Side-chain swaps in a nanobody against a Synechococcus dehydratase

The target was a putative pterin-4-alpha-carbinolamine dehydratase from Synechococcus.

Target sequence: MARLLNDSELKELPSILPGWQVQDGKIKRTWRFNDFSEAFAFMVRVAMAAEQLGHHPDWSNSWNKVSIELVCHDLGGISDLDINLAKQINQICP

Starting nanobody, numbered sequentially along its chain: QVQLQESGGGLVQPGGSLRLSCAASGTDSEDSWHGWYRQAPGKERELVASILTEDIAFYAESVEGRFTISRDNVKNTLYLQMNSLKPEDTAMYYCRDYSSESWGQGTQVTVSS

Computed backbone of the complex, before any changes:
């Protein structure tokens, strides 16, 4: 089901997933909202998408800031599940 | 080594449709990420659409809703269905296999009245 992206594929990620960076073997993106309520609402919507997909982020929130990191821990790298979740997150908040 | 051959280009009137094909041969690219790019005269090559899986496809804003990327893994063939074509879509269209960083030779699409 899940497969790892190779180095050549990882080089192309910024062109299709705006805002996401490949770093430390993961894909990462940070958002800043107007206040905590908007940041938390965003996190709730992301949580619903993650649960439906069965793939969950490593993330943190501080006030209006949300930082999300995606990696497939079982495969030890960036997988198509990470890309799918990142795409859904971008649809929630571009 | 992956070899890519595009076909299906041609001359079409505005509002018309074309279906581009890209046949892959060589090493297995069935699960590879693939894309379509285009290059108009005097412009840089730009991404049109890419497909990672059947369910994960990405489109340039200028073509969204009009173009559809798909893949037939049995035939090892990538498709680009282009509907509601505009003169601005005139370009040489190339397919790309991201895993091997391979390009095809291109197929010309010309949209003119």
């Amino acid at each position: 089901m899940a497969r790892l992206l190779n180095d050549s594929e990882l080089k192309e990620l910024p062109s299709i997933l705006p805002g996401w960076q490949v770093q430390d073997g993961k894909i990462k993106r940070t958002w800043r909202f107007n206040d905590f309520s908007e940041a938390f609402a965003f996190m709730v919507r992301v949580a619903m998408a993650a649960e439906q997909l069965g793939h969950h982020p490593d993330w943190s929130n501080s006030w209006n800031k949300v930082s999300i990191e995606l990696v497939c821990h079982d495969l030890g790298g960036i997988s198509d599940l990470d890309i799918n979740l990142a795409k859904q997150i971008n649809q929630i908040c571009p | 080594q992956v070899q890519l051959q595009e076909s299906g280009g041609g001359l079409v009137q505005p509002g018309g449709s074309l279906r581009l094909s890209c046949a892959a041969s060589g090493t297995d690219s069935e699960d590879s990420w693939h894309g379509w790019y285009r290059q108009a005269p005097g412009k840089e090559r730009e991404l049109v659409a890419s497909i990672l899986t059947e369910d994960i496809a990405f489109y340039a804003e200028s073509v969204e809703g009009r173009f559809t990327i798909s893949r037939d893994n049995v035939k090892n063939t990538l498709y680009l269905q282009m509907n509601s074509l505009k003169p601005e879509d005139t370009a040489m269209y190339y397919c790309r296999d991201y895993s091997s960083e391979s390009w095809g030779q291109g197929t010309q699409v010309t949209v003119s009245s």

All structures and binding outcomes described here were predicted by computation, and none was measured.

1. The first step was S32→A/F58→Q. Binder S32, in CDR1, only grazed target R3 and E9, whereas F58, in CDR2, lay against target I16, L17, I83 and K87. The predicted hold on the target became much looser, and the starting design remained the baseline. The variant could not be placed reliably. Losing an aromatic ring from a largely nonpolar patch was a plausible cause, although the two swaps were not separated.

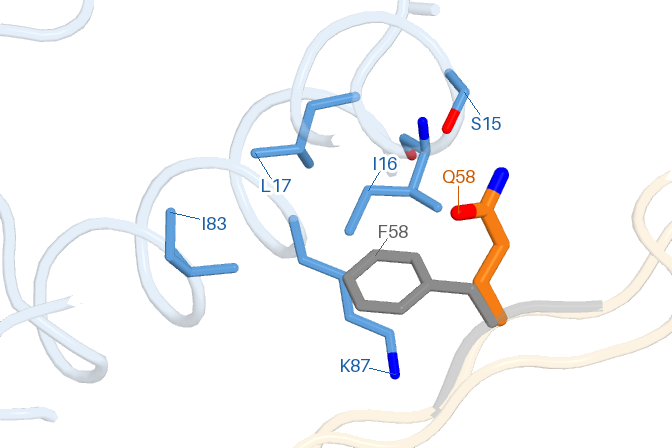
F58→Q overlaid on the baseline pose, with the old side chain gray, the new one orange, and target residues including I16, L17, I83 and K87 blue. Each close-up shows one of several predicted models, with close polar atoms joined by dashes; only those that persist from model to model count as bonds in the text.

2. L52→I/D55→K altered two CDR2 residues: L52 rested on target D80 and I83, and D55 brushed target K87. The predicted effect on binding was unfavorable, and the pair was dropped. No dependable pose emerged. Either the altered branching at position 52 or a positive charge near the target's lysine could have been responsible.

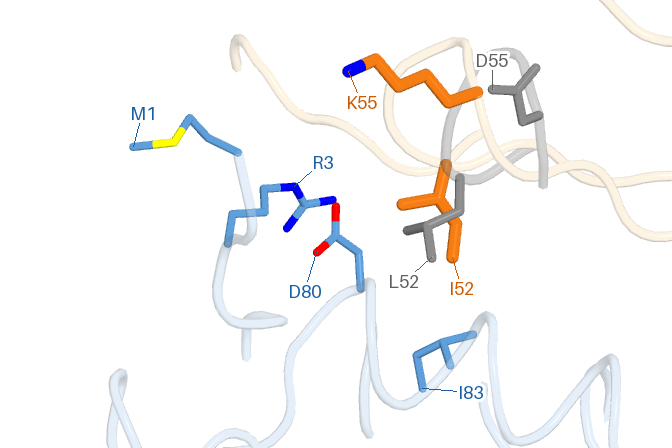
L52→I/D55→K with target M1, R3, D80 and I83.

3. S50→Y/F58→Y put two tyrosines into CDR2, where S50 had scarcely reached target I16 and F58 had covered target I16, L17, I83 and K87. Predicted affinity fell sharply, so the baseline stood. The binding geometry was uncertain, but crowding at position 50 and a hydroxyl forced against nonpolar side chains at position 58 were both possible explanations.

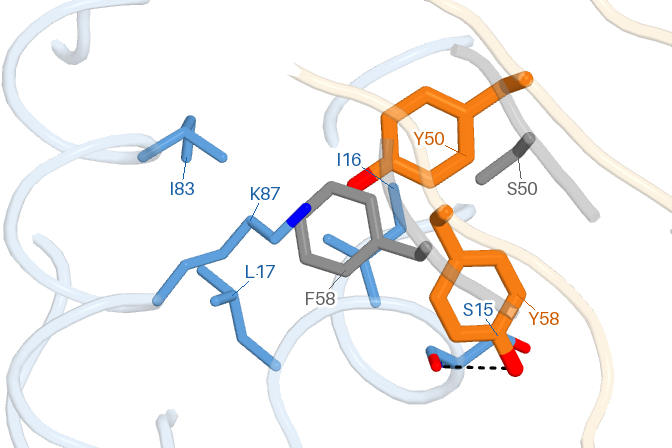
S50→Y/F58→Y with target S15, I16, L17, I83 and K87.

4. W33→L replaced a CDR1 tryptophan that spread across target L5, E9, E12, L13 and I16 and made a backbone hydrogen bond to E9. The modelled hold was far looser, and tryptophan was retained. No trustworthy complex was obtained. Leucine is also hydrophobic, so the loss suggested a need for the broad, flat surface of the indole ring.

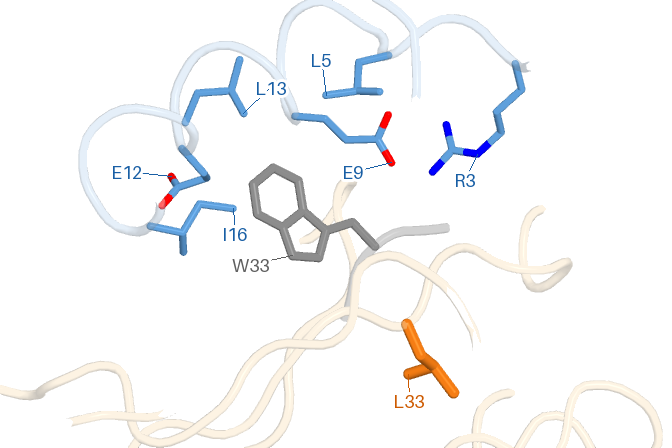
W33→L overlaid on the baseline pose, with target L5, E9, E12, L13 and I16.

5. S99→T added a methyl group to a CDR3 serine that had a backbone hydrogen bond to target N6 and another hydrogen bond to target E9. The computed effect on binding was unfavorable, and serine stayed. The variant had no well-defined pose, and since threonine preserves the hydroxyl, the baseline's contacts did not explain the loss.

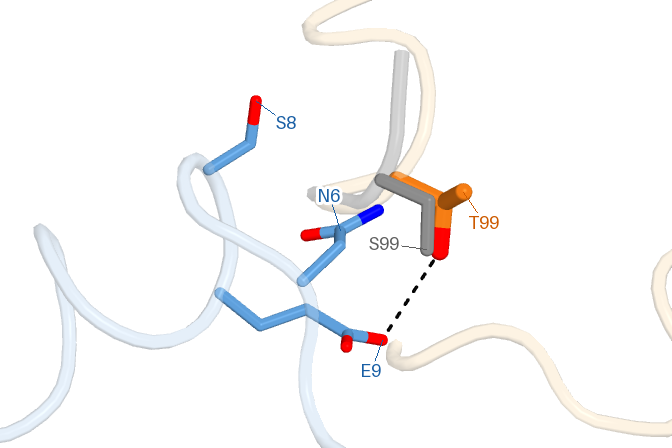
S99→T with target N6, S8 and E9.

6. L52→V shortened the CDR2 side chain that leaned on target D80 and I83. The swap greatly decreased predicted affinity and was discarded. Its new contacts could not be assigned with confidence. Valine is one carbon smaller and branches next to the backbone, so it may have lacked the reach and shape to meet target I83.

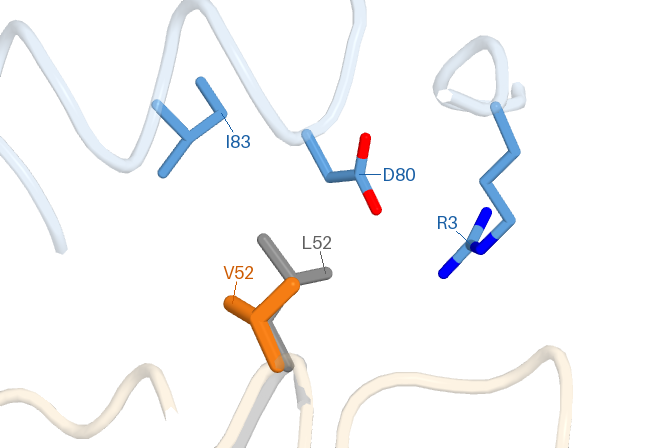
L52→V with target R3, D80 and I83.

7. W33→F offered a different aromatic ring at the CDR1 position that contacted target L5, E9, E12, L13 and I16. The predicted hold was looser, leaving the baseline unchanged. Placement was again unreliable, but the penalty was smaller than with leucine. This order suggested that a flat ring supplied part of what the site required and the larger indole supplied more.

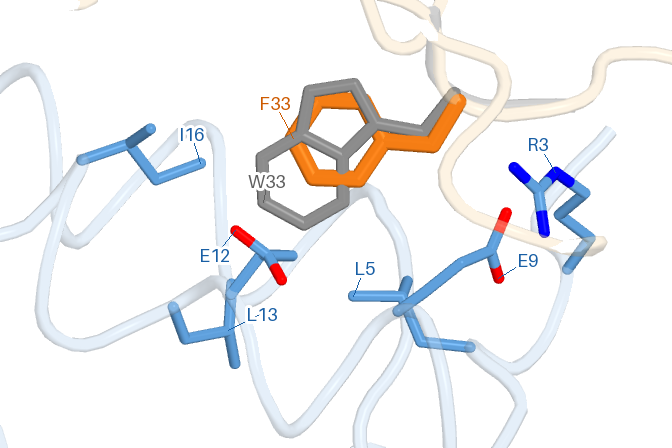
W33→F with target L5, E9, E12, L13 and I16.

8. A57→T changed a CDR2 residue joined to target K87 by a backbone hydrogen bond. The predicted effect on binding was favorable, and this variant became the baseline. T57 kept the same bond and gained no partner, so its contacts did not account for the improvement. Threonine favors extended backbones and may have steadied the segment next to binder F58.

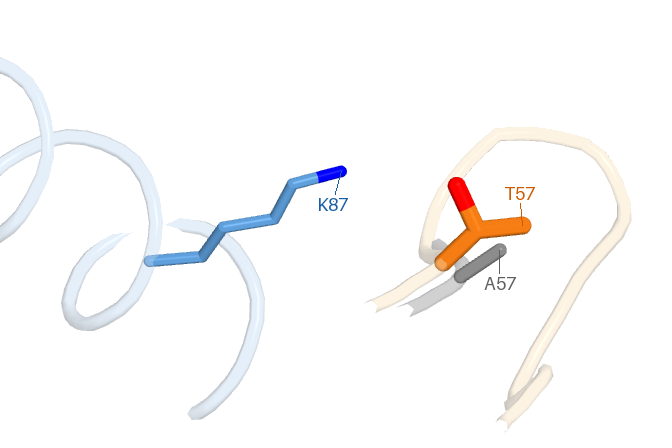
A57→T with target K87.

9. L52→E/S99→D introduced carboxylates into CDR2 and CDR3. Binder L52 had touched target D80 and I83, while S99 had hydrogen-bonded to target N6 and E9 and nestled against the latter. Predicted affinity decreased steeply, and neither swap was kept. No reliable pose was found. Repulsion from target D80 and E9 was a reasonable inference, although the share of each swap was unknown.

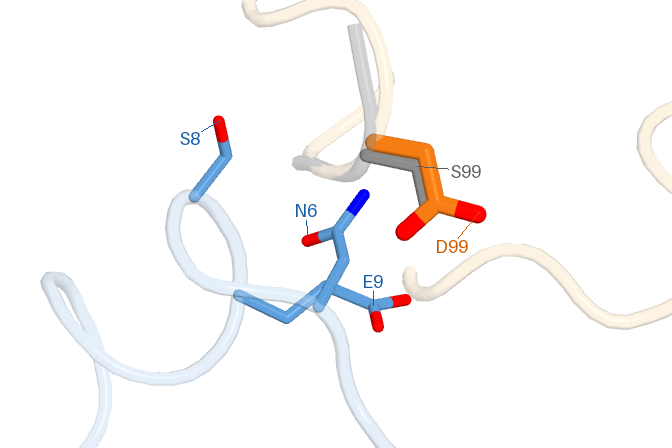
S99→D overlaid on the baseline pose, with target N6, S8 and E9.

10. I56→L/Y98→I exchanged a CDR2 residue lying on target D80 and N84 and a CDR3 residue lying on target E9, E12 and I16. The predicted hold became much tighter, and both swaps joined T57 in the baseline. L56 now met target I83, N84 and K87, while I98 stayed against E9 and E12. Binder framework residue Y37 gained a hydrogen bond to target E12. Binder W33 also settled against E12, giving up target L5 and I83 and its backbone bond to E9. Leucine may have fitted the helix better, and removing the tyrosine may have opened access to E12, but neither swap was tested alone.

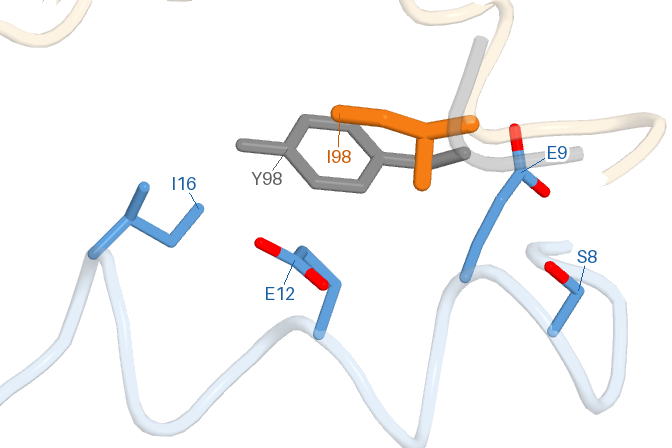
Y98→I with target S8, E9, E12 and I16.

11. W33→L/S99→T combined two earlier swaps on this baseline, in which W33 covered target E9, E12, L13 and I16 and S99 bonded to target N6 and E9. The computed effect on binding was strongly unfavorable, and the pair was rejected. L33 engaged only E9, through packing and a backbone hydrogen bond, while T99 touched E9 without either of serine's bonds. The shrunken footprint at position 33 echoed the reasoning of step 4, although this step alone could not divide the blame.

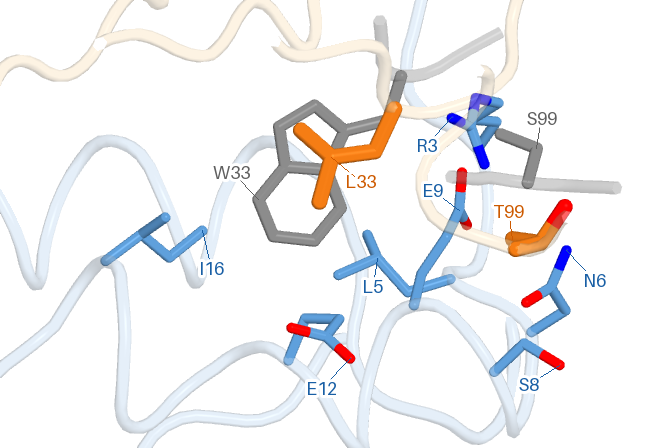
W33→L/S99→T with target L5, N6, E9, E12 and I16.

12. L56→M/F58→Q changed two CDR2 residues that shared target I83 and K87, with L56 also reaching N84 and F58 reaching I16. Predicted affinity decreased greatly, and the baseline was retained. M56 kept only N84 and Q58 only I16. Binder L52 also lost target I83, and binder W33 lost target E12. Together, the flexible methionine and polar glutamine appeared to dismantle the hydrophobic cluster around I83.

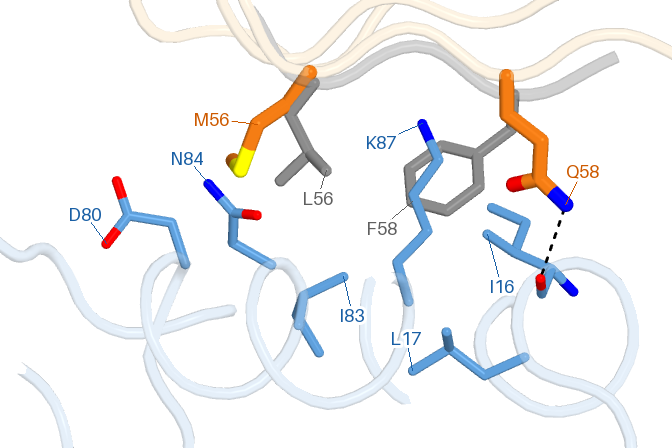
L56→M/F58→Q with target I16, I83, N84 and K87.

13. D31→L/F58→Y altered a CDR1 aspartate with a backbone hydrogen bond to target R3, along with the ring spanning target I16, I83 and K87. The modelled hold was much looser, and both swaps were set aside. L31 only skimmed R3, and Y58 retained just I16. The added hydroxyl may have displaced the ring, but the lost bond to R3 could also have mattered.

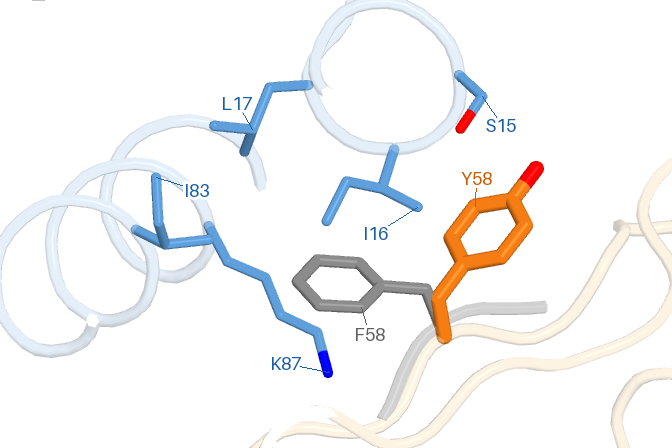
F58→Y with target S15, I16, L17, I83 and K87.

14. T57→S/F58→E changed CDR2 neighbors, one bonded through the backbone to target K87 and the other seated on target I16, I83 and K87. The predicted effect on binding was highly unfavorable, so the baseline held. E58 formed a salt bridge with K87 but lost the ring's packing, and S57 lost the backbone bond. Binder L52 and L56 left target D80 and I83, respectively, while W33 traded target E12 for L5 and I83. The new ion pair apparently could not repay these losses.

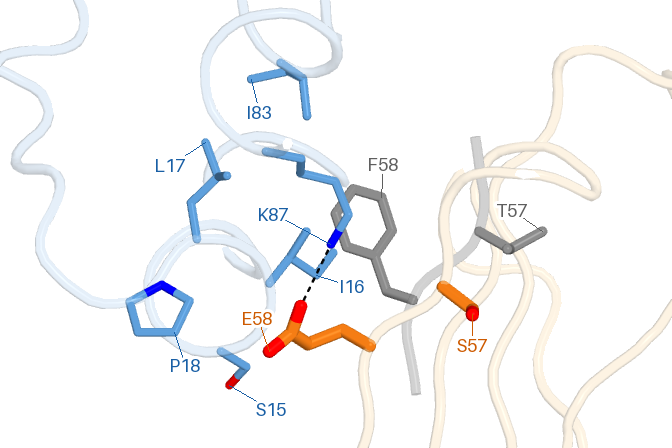
T57→S/F58→E with target I16, L17, I83 and K87.

15. H34→L/S99→T involved a CDR1 histidine with no persistent target contact and the serine bonded to target N6 and E9. Predicted affinity was essentially unaltered, and the swaps were not adopted. L34 likewise found no lasting partner. T99 preserved serine's contacts and added a backbone hydrogen bond to target S8, without evident benefit to the pair.

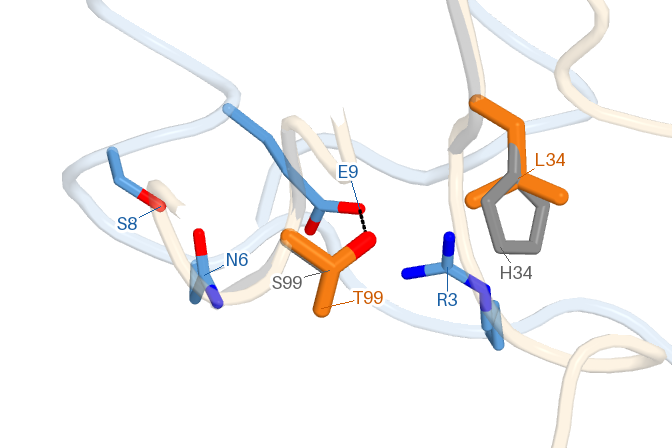
H34→L/S99→T with target R3, N6, S8 and E9.

16. S99→T was then made alone, again replacing the serine that engaged target N6 and E9. The predicted hold was neither appreciably tighter nor looser, and serine remained. T99 reproduced its contacts, and binder T53 came to rest on target D80. The contrast with step 5 suggested that tolerance of threonine depended on the surrounding interface. The result also pointed to W33→L as the main cause of the loss in step 11.

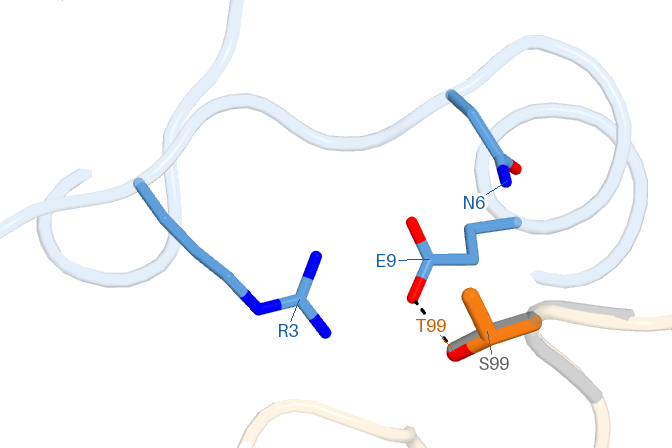
S99→T with target R3, N6 and E9.

The best design was that of step 10, carrying A57→T/I56→L/Y98→I. It was predicted to bind far better than the starting nanobody, with a confidently modelled interface.

Final sequence: QVQLQESGGGLVQPGGSLRLSCAASGTDSEDSWHGWYRQAPGKERELVASILTEDLTFYAESVEGRFTISRDNVKNTLYLQMNSLKPEDTAMYYCRDISSESWGQGTQVTVSS

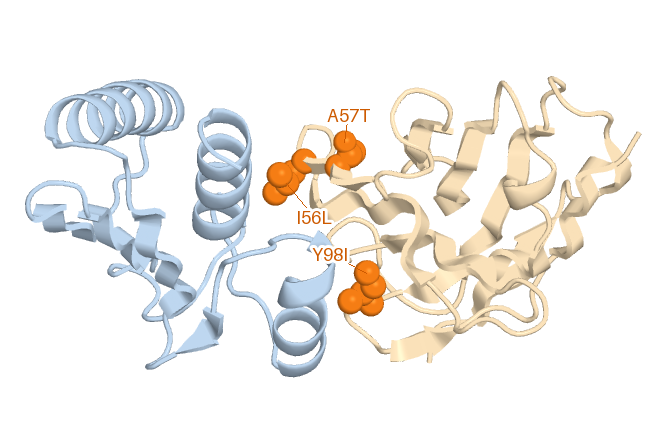
The whole final complex, with the target pale blue, the binder pale orange, and the side chains changed by A57→T/I56→L/Y98→I as orange spheres.

The predictions favored a binder that covered the target's helical surface with closely fitted nonpolar side chains. Position 33 called for tryptophan, spanning target E9, E12, L13 and I16. Binder L52, L56 and F58 gathered around target I83, with F58 also bridging to I16. Every variant lacking F58 fared much worse, although each carried a second swap. Threonine was preferred to alanine at position 57, and L56 and I98 were favored as a pair.

Polar contacts completed the modelled interface. Target E12 received a salt bridge from binder R96 and a hydrogen bond from Y37. Binder D31 bonded to target R3, T57 to K87, E101 to S8, and S99 to N6 and E9, with threonine at 99 no better than serine. The predictions argued against smaller side chains at binder positions 33 and 52. On the evidence of paired swaps, they also argued against acidic residues facing target D80 or E9, and against polar or charged replacements for F58, even one that gained a salt bridge.